A tryptophan, with its broad aromatic side chain, is the landmark of the mostly helical binding site on this target, an ANR family transcriptional regulator from Pectobacterium.

Target sequence: MYLGVKINTAYLTAANHAAEYERARDFTQAKMMWLAALRHANTKDSGWCELRAEFCEKWVNKIEVTNG

The starting binder is a 93-residue minibinder: SENLSEEEAEKIIEKAAKILKELAEKYIEEIEELIEKAEEKGNEDIAEDLKILLRSAKVAIENAEGRNVSGIKIFFLVGTLAPHIEDIAIILQ

Co-folded model of the target and the binder:
């Protein structure tokens, strides 16, 4: 865990915020935070960040319509 | 400091990562079931969104599998999957 993230505090901070926003169902802010994490992501993490941002973008309107 | 050696801390981290991986794999199975349900009900847009979520979960597990103590990505994954599964299960009822 720690050995792979020696200097990437900006990534971890942004990704943690993105996850918090997803749990709060604030997909607009979650998408923004995944894109912020992407700016600091290494090659392995960039694909993950892109997929989560894409999900948040598509899901933001579906939750609002469904839940009222 | 007083309660944990470096070896004990590593063992705890490794065990937590294994538990999180097993939980993530369980949630993947639940997402796959929800994709099938969405397709059966003709909710194609929901099914496509779930496939994106499913791919992100698989990428996170694959990226973490080479490091027993590297569970941060799995931690973020597990912390976000359950709410989506709950919401989608309600939508598809």
């Amino acid at each position: 865990m720690y050995l792979g993230v020696k200097i990437n505090t900006a990534y971890l901070t942004a990704a943690n915020h993105a996850a918090e926003y997803e749990r709060a169902r604030d997909f607009t802010q979650a998408k923004m935070m995944w894109l912020a994490a992407l700016r600091h992501a290494n090659t392995k993490d960039s694909g993950w960040c892109e997929l989560r941002a894409e999900f948040c973008e598509k899901w933001v309107n579906k939750i609002e319509v469904t839940n009222g | 400091s007083e309660n944990l050696s470096e070896e004990e801390a590593e063992k705890i981290i490794e065990k937590a990562a294994k538990i999180l991986k097993e939980l993530a794999e369980k949630y993947i199975e639940e997402i796959e079931e929800l994709i099938e349900k969405a397709e059966e009900k003709g909710n194609e847009d929901i099914a496509e969104d779930l496939k994106i979520l499913l791919r992100s979960a698989k990428v996170a597990i694959e990226n973490a599998e080479g490091r027993n103590v590297s569970g941060i990505k799995i931690f973020f994954l597990v912390g976000t999957l359950a709410p989506h599964i709950e919401d989608i299960a309600i939508i598809l009822q």

That tryptophan, target Trp48, shares the site with nonpolar Leu51, Phe55 and Trp59 and charged Glu22, Arg25, Arg52 and Lys62. The binder meets them with its second, third and fourth helices. Every structure here, and every verdict on whether a mutation strengthens, weakens or maintains binding, comes from computation rather than measurement. Each design makes one mutation in the template, the best binder so far.

## Design 1: Ile52→Met

Can flexible methionine stand in for branched isoleucine in the binder's second helix?

Prediction: Ile52→Met is expected to hurt. Isoleucine rests against target Leu51, Glu54, Phe55 and Lys58. Methionine keeps all but Leu51, suggesting that the branched shape fits this patch better.

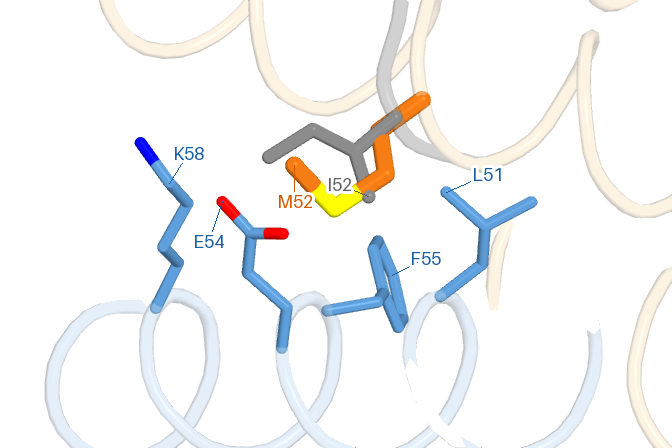
Ile52→Met, with the old side chain gray, the new one orange, and target Leu51, Glu54, Phe55 and Lys58 blue. These views use one predicted model apiece and draw its polar contacts as dashes; the text goes by what most predictions agree on, which may be fewer bonds.

## Design 2: Leu53→Phe

What does an aromatic ring do one position along?

Prediction: Leu53→Phe underperforms in silico. The ring keeps leucine's contact with target Phe55 and adds Arg52, but binder Asn63 loses its hydrogen bond to the target's Lys44 backbone. Other contacts also form, so the cause is unclear.

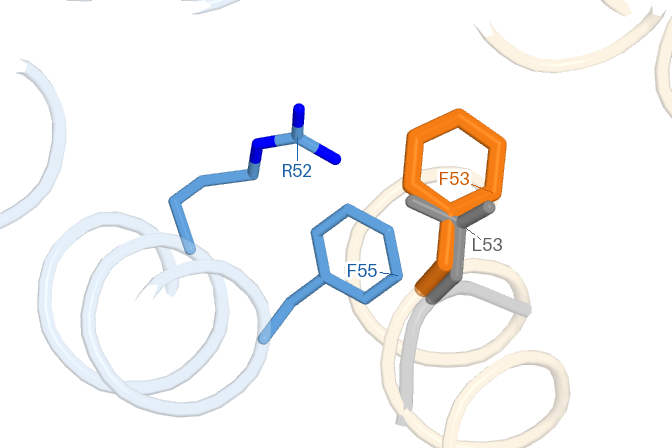
Leu53→Phe beside target Arg52 and Phe55.

## Design 3: Asp87→Arg

What follows from reversing a charge in the fourth helix?

Prediction: Asp87→Arg is predicted to be very harmful. Aspartate forms a salt bridge with target Arg25 and touches Ile63. With arginine, the binder cannot be placed reliably, plausibly because attraction to Arg25 becomes repulsion.

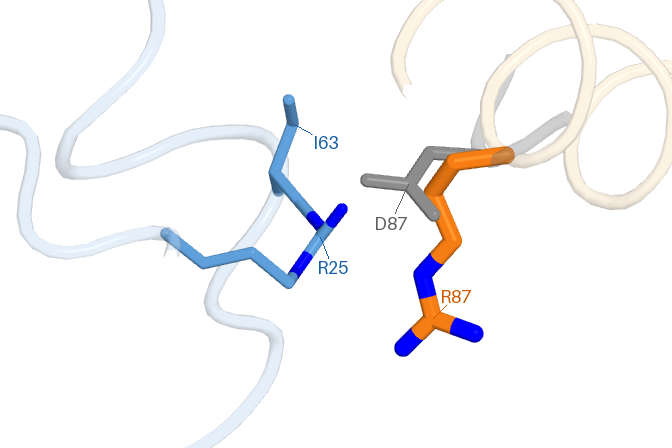
Asp87→Arg with target Arg25 and Ile63.

## Design 4: Ser56→Ile

How does a larger, nonpolar residue fare in place of this second-helix serine?

Prediction: Ser56→Ile comes out behind. Serine touches target Leu51 and Arg52, and isoleucine adds Trp48. However, binder Ile52 loses target Leu51 and binder Phe76 loses Trp48, so the added bulk may displace its neighbours.

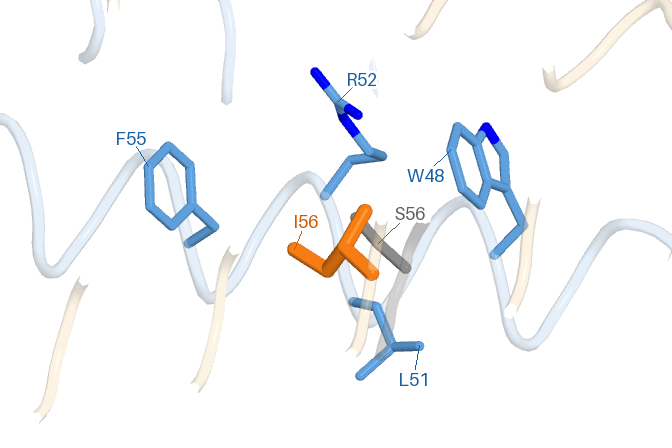
Ser56→Ile among target Trp48, Leu51, Arg52 and Phe55.

## Design 5: Val69→Phe

Binder Val69, in the third helix, has no lasting contact with the target. Does a ring here matter?

Prediction: Val69→Phe is predicted to be harmless, with no clear gain, and is not kept. Phenylalanine reaches target Val5 and Ile7, but these lie in a loop that may offer little firm support.

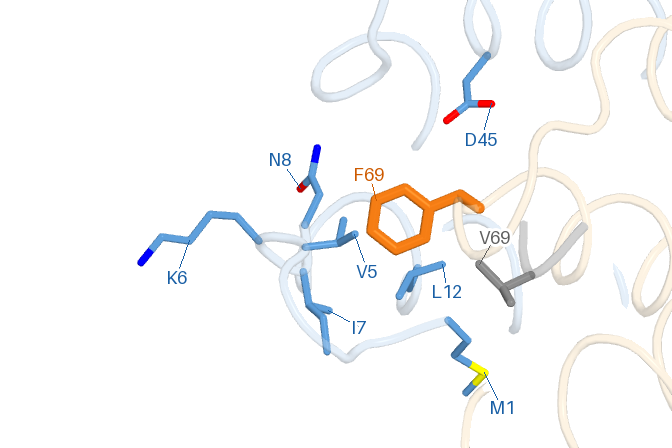
Val69→Phe near target Val5, Ile7 and Leu12, with the old binder laid onto the new pose.

## Design 6: Ser56→Glu

Can binder position 56 take a negative charge, given that target Arg52 is nearby?

Prediction: Ser56→Glu underperforms badly in silico. Serine's contacts with target Leu51 and Arg52 give way to an uncertain binding arrangement. As with isoleucine, space may be short, and burying a charge beside Leu51 could add to the cost.

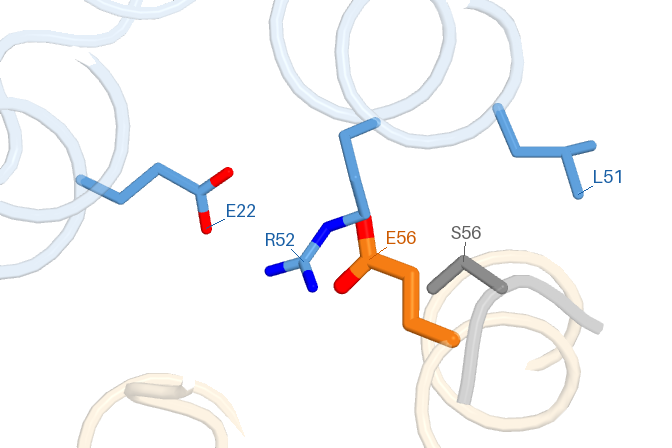
Ser56→Glu laid onto the earlier pose, with target Glu22, Leu51 and Arg52.

## Design 7: Val69→Ile

What about lengthening binder Val69 by a single carbon?

Prediction: Val69→Ile comes out about level, so valine stays. Isoleucine finds target Tyr2 where valine has no regular partner, but a contact so near the chain's end may be worth little.

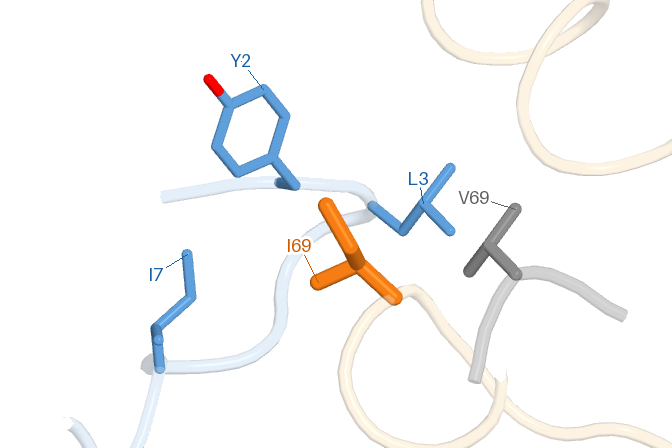
Val69→Ile near target Tyr2, Leu3 and Ile7, with the old binder laid onto the new pose.

## Design 8: Ile46→Val

And what about removing a carbon in the second helix?

Prediction: Ile46→Val is expected to hurt. Isoleucine lies against target Trp59, whereas valine touches Lys62 instead. The shorter side chain probably gives up useful nonpolar cover on the tryptophan ring.

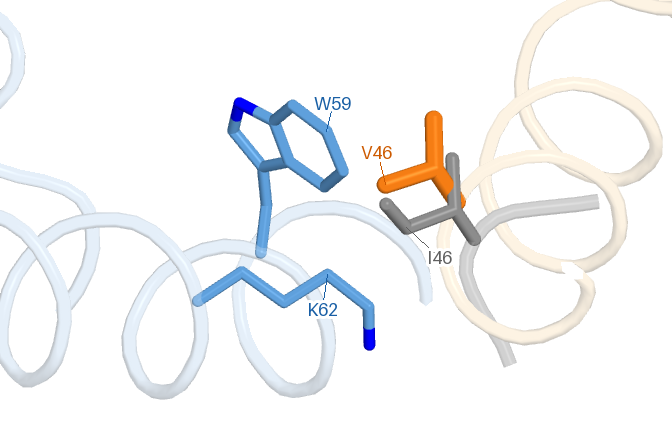
Ile46→Val with target Trp59 and Lys62.

## Design 9: Leu81→Glu

What happens when a fourth-helix leucine becomes an acid?

Prediction: Leu81→Glu outperforms the template in silico and is carried forward. Leucine has no consistent target partner, while glutamate forms a salt bridge with target Arg52. The binder shifts, settling its His84 against target Glu22 and giving up some contacts, including that between its Ser56 and Arg52. The new charge pair appears to outweigh those losses.

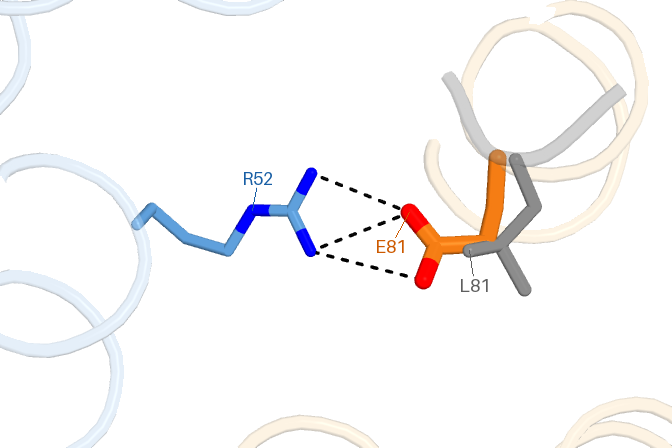
Leu81→Glu beside target Arg52.

## Design 10: Pro83→Ile

With Glu81 in place, how does exchanging a proline in the same helix play out?

Prediction: Pro83→Ile is predicted to be helpful and joins the template. Proline only grazes target Arg25, and isoleucine only brushes Arg23 and Arg25. Elsewhere, binder Lys73 meets target Ile7, while binder Leu77 touches target Asn16 and makes a backbone hydrogen bond to Arg23. The benefit may be indirect, with proline's removal letting the nearby backbone adjust.

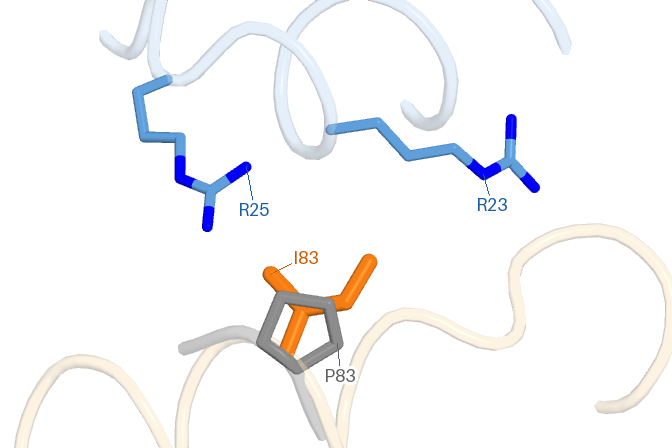
Pro83→Ile with target Arg23 and Arg25.

## Design 11: Ile91→Trp

Does a large ring suit the far end of the fourth helix?

Prediction: Ile91→Trp falls behind the template. Isoleucine sits on target Trp59, but the new ring contacts Thr66 instead. As at binder position 46, leaving Trp59 seems costly.

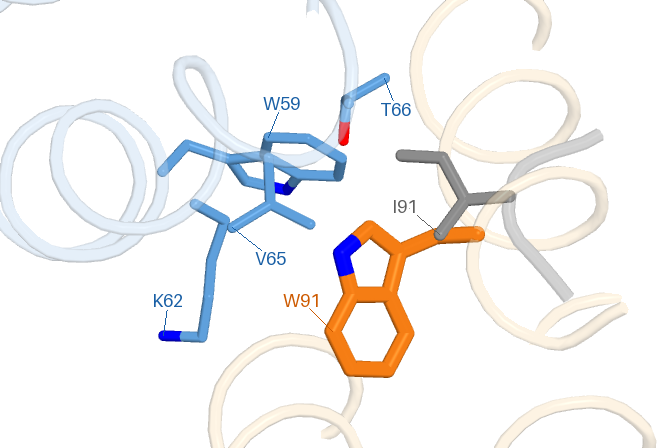
Ile91→Trp with target Trp59, Lys62, Val65 and Thr66.

## Design 12: Glu81→Pro

How does proline do near the start of that helix?

Prediction: Glu81→Pro is expected to hurt severely. The acid that pairs with target Arg52 is gone, and no dependable complex emerges. Leucine also lacks that salt bridge yet allows a modelled complex, so proline probably disturbs the backbone as well.

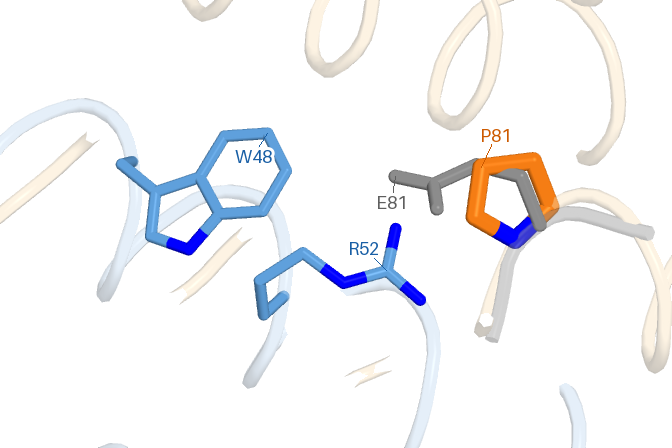
Glu81→Pro with target Trp48 and Arg52.

## Design 13: Val69→Met

How does methionine compare with binder Val69 in the current template?

Prediction: Val69→Met underperforms in silico. Valine by now touches target Val5, whereas methionine finds no stable partner, and binder Lys73 loses target Ile7. This position may be less tolerant now that valine has a contact to lose.

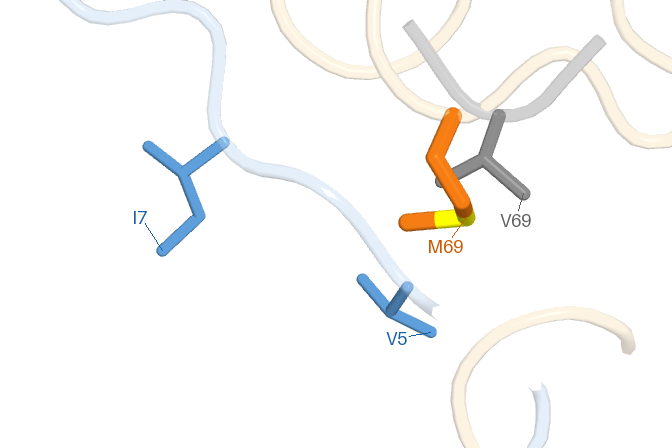
Val69→Met with target Val5 and Ile7.

## Design 14: Gly71→Tyr

What comes of giving a third-helix glycine an aromatic side chain?

Prediction: Gly71→Tyr is predicted to be harmful. Glycine skims target Asp45, while tyrosine holds on to nothing. The binder shifts, and although its Lys73 gains a salt bridge with target Asp45, its Asn68 and Ser70 lose their hydrogen bonds to that residue. Glycine's small size may permit the approach those bonds need.

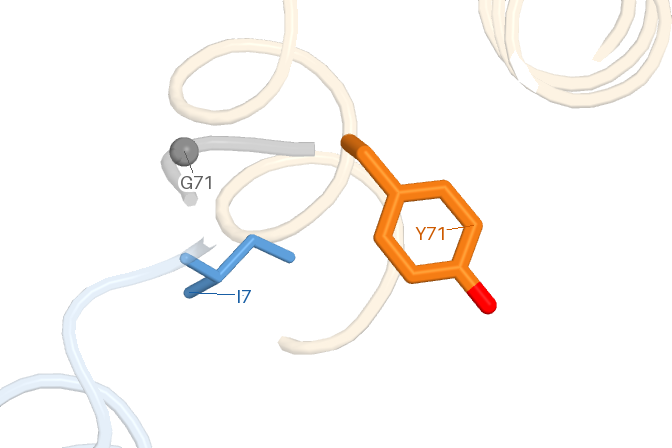
Gly71→Tyr near target Ile7, with the old binder laid onto the new pose.

## Design 15: Thr80→Trp

Can a broad ring replace a small polar residue in the fourth helix?

Prediction: Thr80→Trp comes out behind. Threonine hydrogen-bonds to target Glu22 and Arg52, and tryptophan trades these for contact with target Trp48. Aromatic packing apparently does not repay the loss of a hydroxyl between those charges.

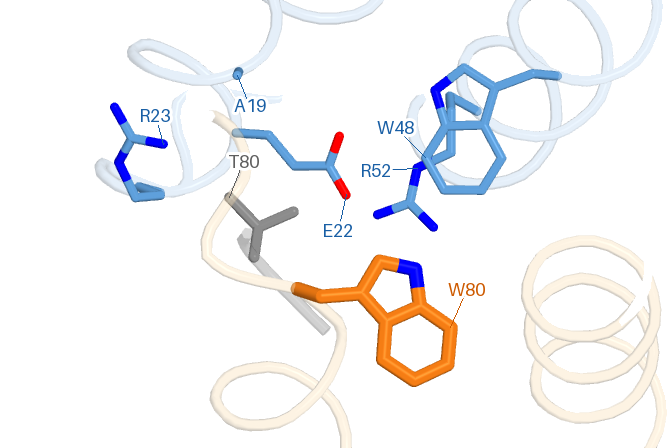
Thr80→Trp among target Ala19, Glu22, Arg23, Trp48 and Arg52.

## Design 16: Asp45→Asn

Does the charge on the binder's own Asp45, in the second helix, matter?

Prediction: Asp45→Asn is expected to make little difference and is not adopted. Aspartate lies just within reach of target Lys62, and asparagine rests against it. With no salt bridge to lose, the charge seems dispensable.

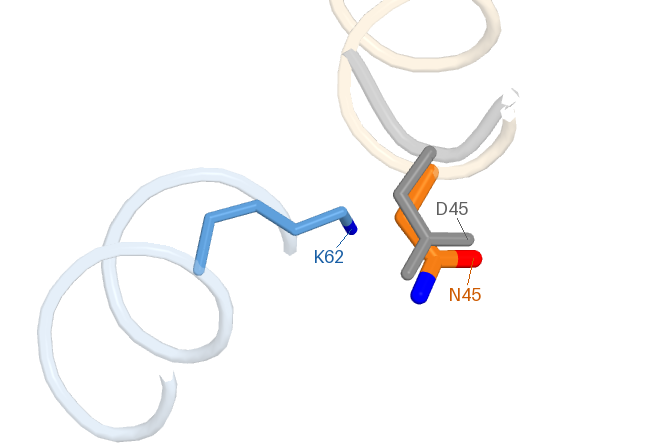
Binder Asp45→Asn beside target Lys62.

## What this target wants

The best design overall carries Leu81→Glu and Pro83→Ile: SENLSEEEAEKIIEKAAKILKELAEKYIEEIEELIEKAEEKGNEDIAEDLKILLRSAKVAIENAEGRNVSGIKIFFLVGTEAIHIEDIAIILQ

It comes out far ahead of the starting binder in the prediction, with a confidently modelled interface.

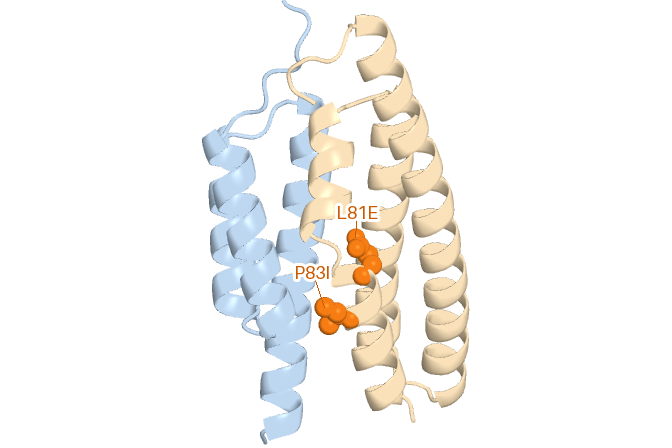
The final complex, with the target pale blue, the binder pale orange, and the Leu81→Glu and Pro83→Ile side chains as orange spheres.

The predictions favor matched polar partners along the binder's fourth helix: acids at 81 and 87 for target Arg52 and Arg25, respectively, and a small hydroxyl-bearing residue at 80 for target Glu22 and Arg52. They also prefer isoleucine to proline at 83.

For nonpolar packing, they favor branched aliphatic side chains: binder Ile52 on target Leu51 and Phe55, binder Leu53 on Phe55, and binder Ile91 on target Trp59. Isoleucine is also preferred to valine at binder position 46, at least in the starting pose. In the final model, binder Ile74 and Phe75 cover target Trp48, though neither is tested by mutation.

The predictions argue against extra bulk at binder positions 56, 71, 80 and 91, a positive charge at 87, and proline at 81. Reaching for the target's N-terminal loop with a larger residue at 69 brings no predicted gain.